A lone arginine sits among the tryptophans and acidic residues of this site on a bacterial SH3 domain-containing protein. The binder is an antibody Fv, and its starting design meets that arginine with a pair of acidic side chains.

Target sequence: METKSYLVVQAHTSAYPEPITFEKGAPLVIGEKYEGPEDWDDWFFCDTPGQRGGWVPAQLIEVINGTNARARDDYTAKELNVREGDALLGLKILNGWCWCSNPDSSESGWVPLANLRETCP

Starting design: VH: EVQLVESGGGLVQPGGSLRLSCAASGFLIGYHVIHWVRQAPGKGLEWVASIDPYEDDISYADSVKGRFTISADTSKNTAYLQMNSLRAEDTAVYYCARQGPDEPSSPKGGMPRSYWGQGTLVTVSS VL: DIQMTQSPSSLSASVGDRVTITCRASQSNEDELAWYQQKPGKAPKLLIYSADKLQSGVPSRFSGSRSGTDFTLTISSLQPEDFATYYCQQYYDNRWTFGQGTKVEIK

A model of the two together, with the target as the first chain:
């Protein structure tokens, strides 16, 4: 994966203290598809034993039968709290979100791609 | 597909008991708040009870407290409403419902949509 | 507990009319208010959540608003399929309460 540099152009604060988090192979129960007016296509609400459920990108869901599925890869919905002007390293883009690392804090998490502007190295 | 199916309704005499079931699919009942809501014939909706199995939080309406018990069996993915000391005013269609949303600030969080079953009729009559 | 006072209890309207239904909460429930539509023999159907958010698949002629503890459901142009009973519902603190309902009838 190519690493890209981003500047935060709009602040983002996570509203959810317990983001869904699982490892590859975790059992998933597939619920409803997200159908909001936002650009949040290809998300499904999933439960996994041991935690409250959350929205999971369709790319990470391997259907076994019916609503029973398993995780194709490790995943966390953890979001990164960022302020306008923060410089981030982006590692992966998925469904309009970027997995970013803040080099100053050593924290990582998802940030909406719309809140970021790519910068040249 | 999210689905809730109620069962266990029927005709019972005053003072009797019934146990209602709410079988869930498309989600794990142990990680959602489940409610029972009833509707007497020709009347409005009345909340009865709720259970949050994840937080171990249970609540009852004053009209049923001490007579009804809500529970969940996560191994069967089913919620229950045990109804004792039934009275004529308990006659109603009983719905189970999964608690629905807060406003999501992102697709990484937020709650899923609320969902209701189709109901099961309880008739309390001599 | 938070009580919901819903009005009117019934109304008659024609197709194309603008319809307004109100609920007042007895104490603050923030934005934790939903509106439901119910047709005879059916479970309630969610229309609006969080006071003003439209549920997926619900026509845009439905809207909700809040002013303090006063909540309003508006149908901007009534359609034949909208003749039903409507309920407001607060869901603050996992203790739900419902308004008494408003029956919307054809004139």
């Amino acid at each position: 994966m190519e690493t890209k540099s981003y500047l935060v152009v709009q602040a983002h604060t996570s509203a959810y203290p317990e983001p869904i988090t699982f490892e590859k192979g975790a059992p998933l129960v597939i619920g409803e598809k997200y159908e909001g007016p936002e650009d949040w296509d290809d998300w499904f609400f999933c439960d996994t034993p041991g935690q409250r459920g959350g929205w999971v990108p369709a790319q990470l869901i391997e259907v076994i039968n019916g609503t029973n599925a398993r995780a194709r890869d490790d995943y966390t919905a953890k979001e990164l709290n960022v302020r306008e002007g923060d410089a981030l390293l982006g590692l992966k883009i998925l469904n309009g979100w970027c997995w970013c690392s803040n080099p100053d804090s050593s924290e990582s998490g998802w940030v909406p791609l719309a809140n970021l502007r790519e910068t040249c190295p | 597909e999210v689905q809730l199916v109620e069962s266990g309704g029927g005709l019972v005499q005053p003072g009797g008991s019934l146990r209602l079931s709410c079988a869930a699919s498309g989600f794990l009942i142990g990680y959602h708040v489940i409610h029972w809501v009833r509707q007497a014939p020709g009347k409005g909706l009345e909340w009865v009870a709720s259970i949050d199995p994840y937080e171990d939080d249970i609540s009852y309406a004053d009209s049923v407290k001490g007579r009804f018990t809500i529970s969940a069996d996560t191994s069967k993915n089913t919620a229950y409403l045990q109804m004792n000391s039934l009275r004529a005013e308990d006659t109603a269609v009983y719905y189970c419902a999964r608690q629905g949303p807060d406003e999501p600030s992102s697709p990484k969080g937020g709650m899923p949509r609320s969902y209701w079953g189709q109901g099961t009729l309880v008739t309390v009559s001599s | 507990d938070i009580q919901m006072t819903q009005s009117p209890s019934s109304l008659s309207a024609s197709v194309g009319d603008r319809v307004t239904i109100t609920c007042r909460a007895s104490q603050s429930n923030e934005d934790e208010l939903a509106w439901y539509q119910q047709k005879p023999g059916k479970a309630p159907k969610l229309l609006i959540y969080s006071a003003d958010k439209l549920q997926s698949g619900v026509p845009s002629r439905f809207s909700g608003s809040r002013s303090g503890t006063d909540f309003t459901l508006t149908i901007s142009s009534l359609q034949p399929e909208d003749f039903a009973t409507y309920y407001c519902q607060q869901y603050y603190d996992n203790r739900w309460t419902f308004g008494q309902g408003t029956k919307v009838e054809i004139k």

All structures and binding effects described here come from prediction, not from laboratory measurement. Numbering runs sequentially along each chain rather than following an antibody scheme. Each trial is made from, and compared with, the working design, meaning the best one so far.

Q: What does heavy-chain R113→T do in CDR-H3?

A: It ranks far worse and is dropped. The arginine lies against target E32 and makes hydrogen bonds to it and to the K33 backbone. With threonine, the binder cannot be placed reliably, so the new contacts are unknown.

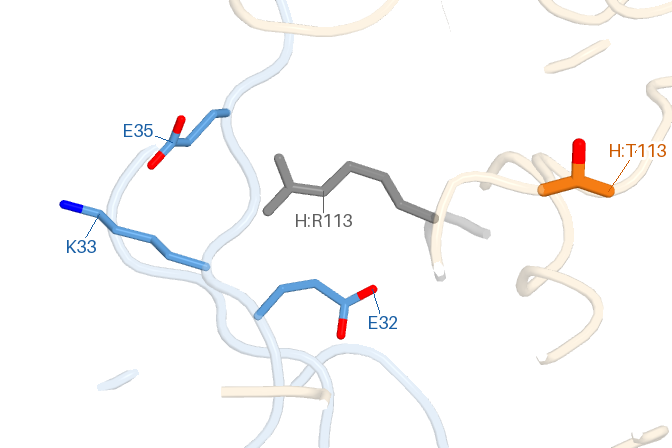
Heavy-chain R113→T is overlaid on the earlier pose, with the old side chain gray, the new one orange and target E32, K33 and E35 blue. Throughout, dashed lines are the polar contacts of just the one model drawn; the discussion ignores those that don't recur across predictions.

Q: How does heavy-chain K108→L fare, in the same loop?

A: It ranks better and enters the working design. The lysine rests against target W43, A77, E79, W97 and W110 and hydrogen-bonds to Y75. Leucine gives up that bond but keeps the packing. This tryptophan-rich pocket probably prefers a hydrocarbon to a charge that must shed water.

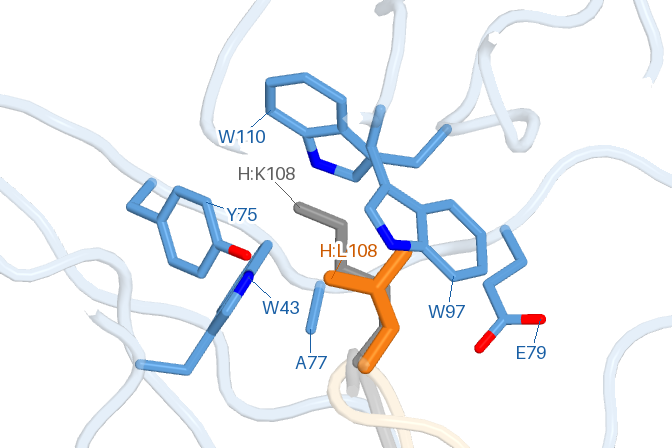
Heavy-chain K108→L is shown with target W43, Y75, A77, E79, W97 and W110.

Q: What follows from heavy-chain L28→K and Y31→F in CDR-H1, with P107→I in CDR-H3?

A: The variant is predicted to bind more weakly and is set aside. Heavy-chain L28 covers target V29, D47, T48 and P49, whereas lysine only grazes D47. Phenylalanine loses the tyrosine's hydrogen bond to target G50. Isoleucine gains backbone hydrogen bonds to target W55 and E79 but leaves W43. The CDR-H1 losses may outweigh that gain, though no substitution is tested alone.

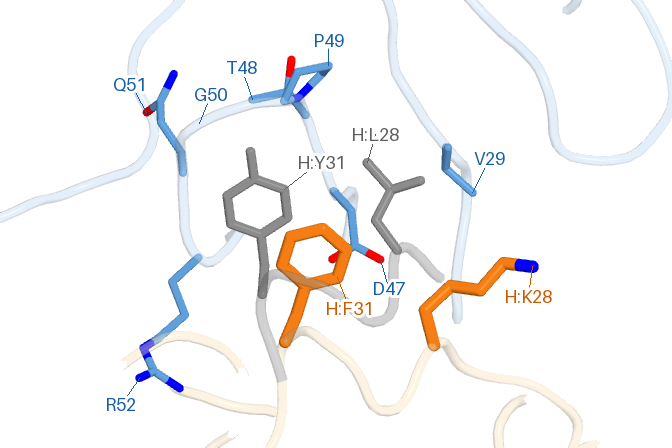
Heavy-chain Y31→F and L28→K appear beside target V29 and D47 through R52.

Q: And heavy-chain Y31→N by itself?

A: This ranks worse, so tyrosine stays. Its ring lies along the target loop from P49 to R52. Asparagine finds hydrogen bonds to the backbone of target T48 and Q51, but packs only against Q51. New polar bonds apparently do not make up for a broad aromatic surface.

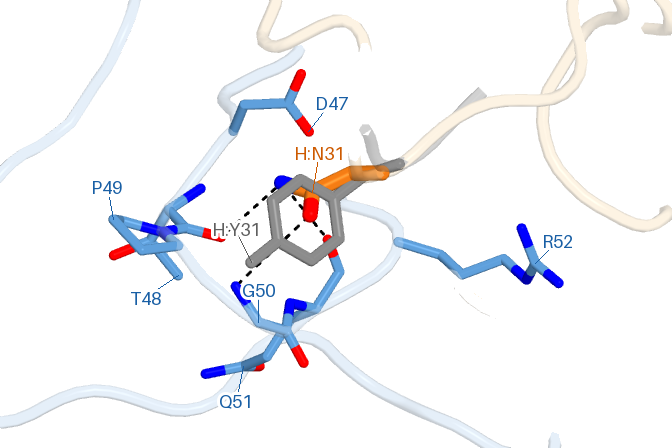
Heavy-chain Y31→N is shown with target D47 through R52.

Q: What is the effect of heavy-chain R113→H?

A: It is computed to be unfavorable and is not kept. In the working design, the arginine forms a salt bridge with target E35 and a backbone hydrogen bond to E32. Histidine loses both and merely brushes E32. Like threonine, it probably lacks the reach and positive charge that suit this acidic patch.

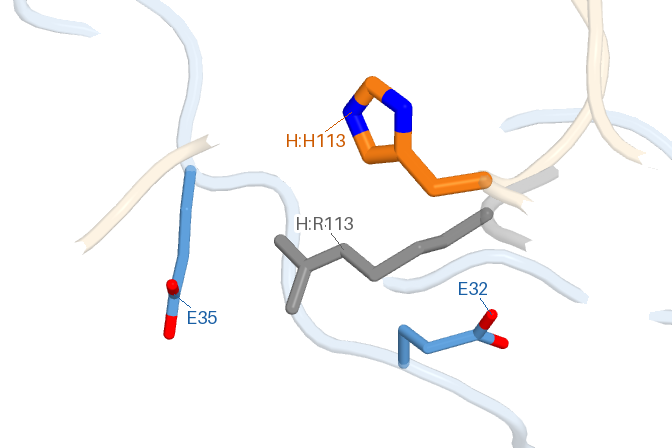
Heavy-chain R113→H appears with target E32 and E35.

Q: How do heavy-chain P104→S and P107→E fare together in CDR-H3?

A: The pair is predicted to bind more tightly, and both carry forward. Position 104 has no lasting contact before or after. At 107, the proline's packing against target Y34, W40, W43 and W97 gives way to a hydrogen bond with S14, close to the like-charged E79. Meanwhile, heavy-chain L108 gains backbone hydrogen bonds to target W55 and E79. Removing the prolines may let the loop settle more comfortably, but neither substitution can be credited separately.

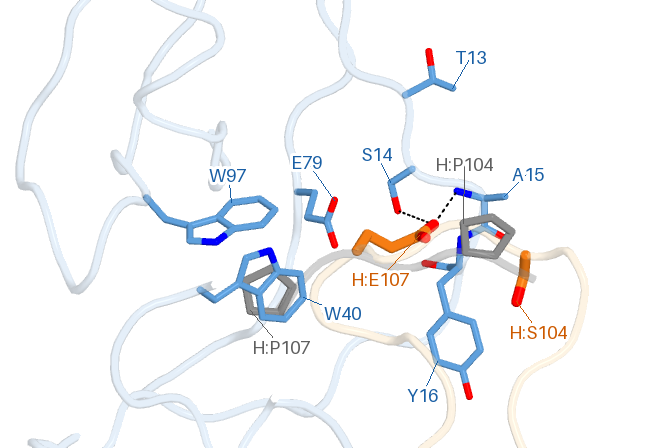
Heavy-chain P107→E and P104→S are shown near target S14, Y16, W40, E79 and W97.

Q: What about heavy-chain D102→Y, M111→Q and P112→L, all in CDR-H3?

A: Together they rank far worse and are discarded. Tyrosine reaches target Y16 where aspartate had no stable partner, and glutamine, like methionine, only skims W55. Leucine loses the proline's contact with target F45. The binder shifts, and heavy-chain L108 loses its backbone bonds to target W55 and E79, which plausibly costs more than the new contacts return.

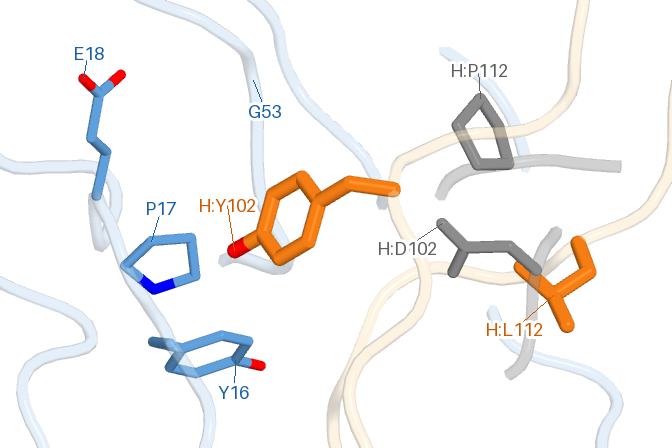
Heavy-chain P112→L and D102→Y appear with target Y16, P17, E18 and G53.

Q: What comes of heavy-chain E103→G with S105→L in that loop?

A: The combination is computed to be strongly unfavorable, leaving the working design unchanged. Position 103 goes from no stable contact to faint ones. Serine 105 only grazes target T13 and A15, but its replacement enters the pocket of W43, W97 and W110 as the binder shifts. Heavy-chain L108 again loses its backbone bonds. The glycine may loosen the loop enough for the leucines to compete for one pocket.

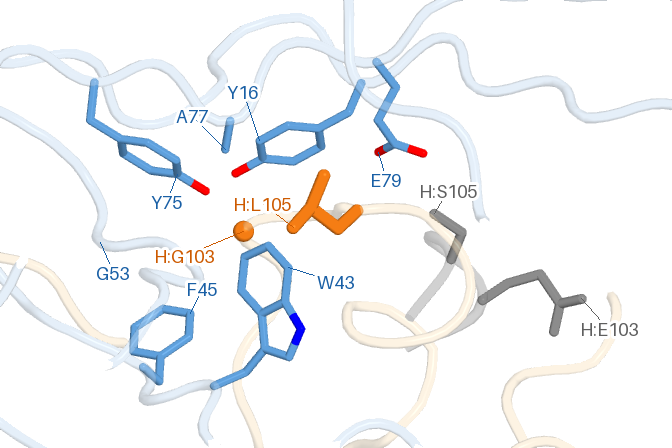
Heavy-chain S105→L and E103→G are shown among target Y16, W43, F45, A77 and E79.

Q: How does heavy-chain G109→P in CDR-H3 compare?

A: Much weaker binding is predicted, and glycine is retained. Glycine hardly meets the target, while proline lies against target Y34, W40 and W43 and makes a backbone hydrogen bond to W55. However, neighboring heavy-chain L108 loses its own bond to target W55 and its contact with W110. The rigid ring probably distorts a backbone shape that glycine allows.

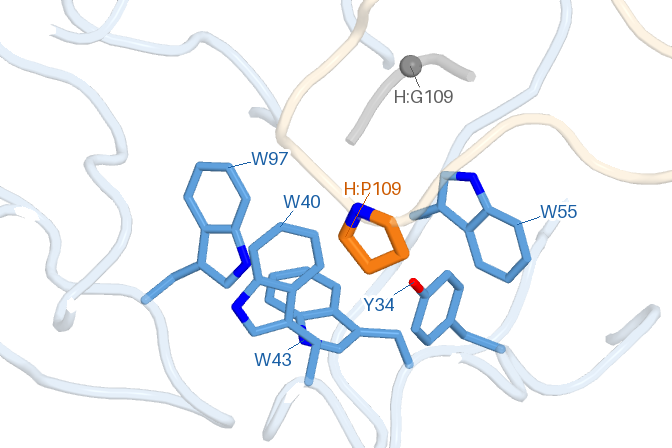
Heavy-chain G109→P appears with target Y34, W40, W43, W55 and W97.

Q: What happens with heavy-chain S105→L, G110→K and M111→Q in CDR-H3?

A: The variant ranks better and becomes the working design. This time the leucine rests on target A15 and makes backbone hydrogen bonds to S14 and A15, where serine made only faint contact. Lysine keeps the glycine's backbone bond to target W55, and glutamine has no lasting contact. Light-chain S56 also gains a hydrogen bond to the target E35 backbone. The new anchoring at 105 is a plausible cause, although the trial does not isolate it.

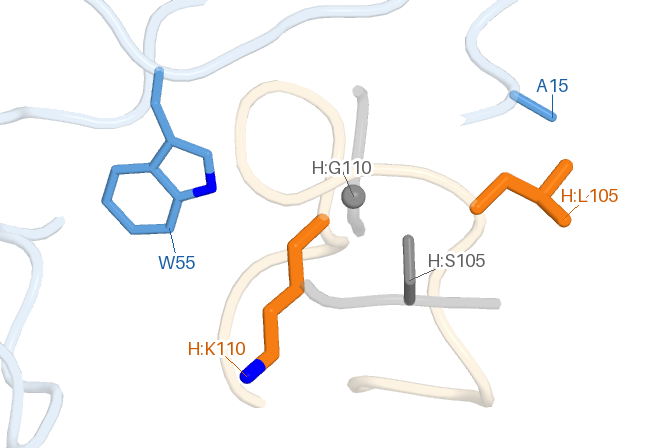
Heavy-chain S105→L and G110→K are shown with target A15 and W55.

Q: What do heavy-chain E55→Y in CDR-H2 and P112→W in CDR-H3 do?

A: They rank far worse, and neither is kept. Tyrosine cannot reproduce the glutamate's salt bridge with target R52, and tryptophan loses the proline's packing against E32 and F45. The binder moves, and heavy-chain D52 also loses its salt bridge to target R52. Lost charge pairing, excess bulk or both could be responsible.

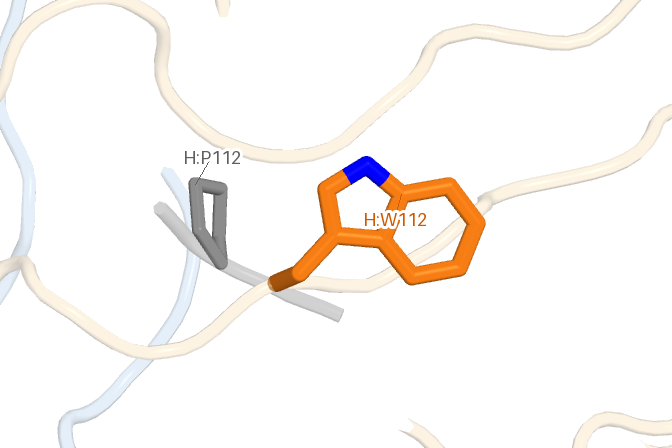
Heavy-chain P112→W is shown with no target residue near enough to draw.

Q: How do heavy-chain G26→H and Y31→H fare in CDR-H1?

A: This variant is predicted to bind far more weakly and is dropped. At 26, histidine turns a faint touch on target T67 into packing. At 31, it meets target D47 and bonds to the Q51 backbone, but abandons the tyrosine's hold on P49 through R52. In the shifted pose, heavy-chain L28 also leaves target T48 and P49, suggesting a loosened grip on that whole loop.

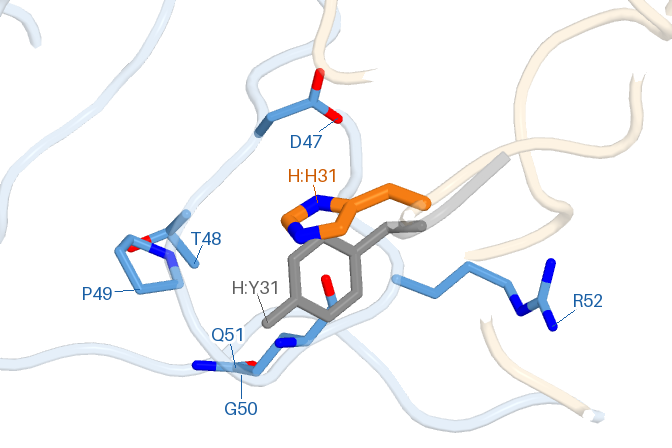
Heavy-chain Y31→H appears beside target D47 through R52.

Q: What results from heavy-chain G26→F and F27→L in CDR-H1, with G109→L in CDR-H3?

A: The set ranks far worse and is not adopted. The original residues touch the target only lightly, and the variant has no dependable pose, so contacts do not explain the result. These positions may help shape their loops.

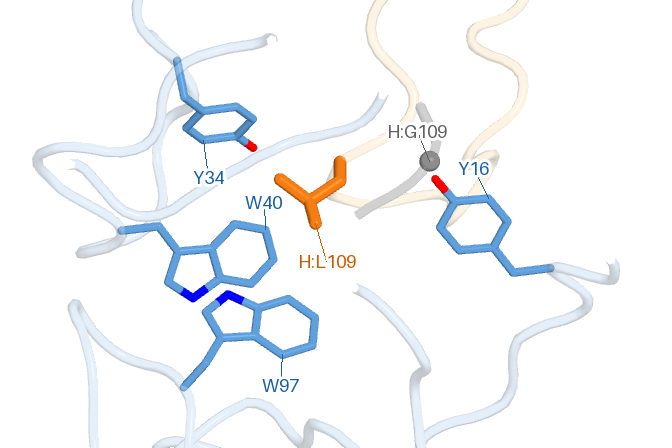
Heavy-chain G109→L is overlaid on the earlier pose near target Y16, Y34, W40 and W97.

Q: What about heavy-chain Y31→F in CDR-H1 with S106→G in CDR-H3?

A: The pair is computed to be highly unfavorable and is set aside. Phenylalanine keeps most of the tyrosine's packing but loses the hydrogen bond to target G50. Glycine gives up the serine's bond to target E79 and its contact with Y16, while heavy-chain L105 loses its backbone bonds to target S14 and A15. Either missing hydroxyl could matter, as could a floppier loop.

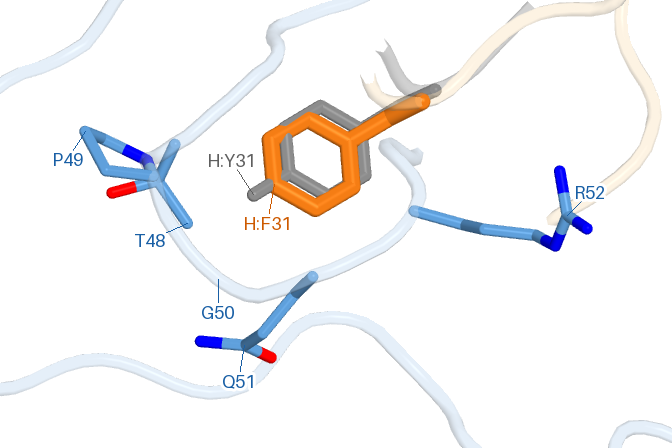
Heavy-chain Y31→F is shown with target T48 through R52.

The best design overall comes from the tenth trial. It carries heavy-chain P104→S, S105→L, P107→E, K108→L, G110→K and M111→Q, ranks far better than the start, and has a confidently predicted interface.

Final design: VH: EVQLVESGGGLVQPGGSLRLSCAASGFLIGYHVIHWVRQAPGKGLEWVASIDPYEDDISYADSVKGRFTISADTSKNTAYLQMNSLRAEDTAVYYCARQGPDESLSELGKQPRSYWGQGTLVTVSS VL: DIQMTQSPSSLSASVGDRVTITCRASQSNEDELAWYQQKPGKAPKLLIYSADKLQSGVPSRFSGSRSGTDFTLTISSLQPEDFATYYCQQYYDNRWTFGQGTKVEIK

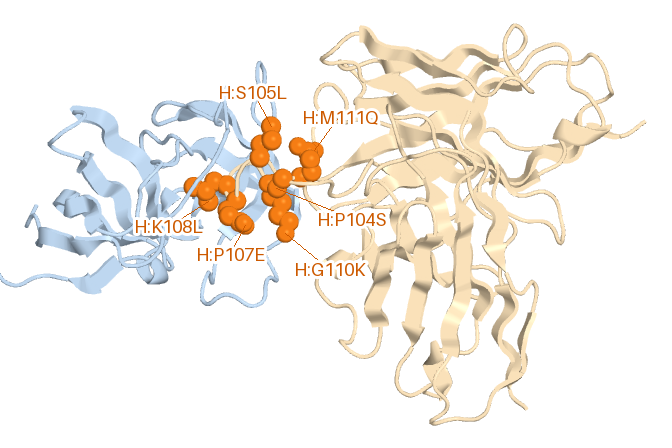
The final complex is shown with the target pale blue, the binder pale orange and the side chains that differ from the start as orange spheres.

Against this target, the predictions favor a hydrophobic leucine at heavy-chain 108, seated among target W43, W97 and W110. Around it, they favor a CDR-H3 whose backbone can bond to target S14, A15, W55 and E79. Heavy-chain L105, S106 and E107 belong to that arrangement, though each is tested only in combination.

Elsewhere, the favored design lays heavy-chain L28 and the aromatic, hydrogen-bonding Y31 along target D47 through R52, with heavy-chain H32 and P112 against target F45. It also matches charges: acidic heavy-chain D52 and E55 face target R52, and basic heavy-chain R98 and R113 face target E32 and E35.

The predictions disfavor shorter, neutral residues at heavy-chain 113, and every variant tried that replaces heavy-chain G26, Y31, G109 or P112, although most of those carry other substitutions too. Added packing is best avoided when it costs CDR-H3 its backbone hydrogen bonds.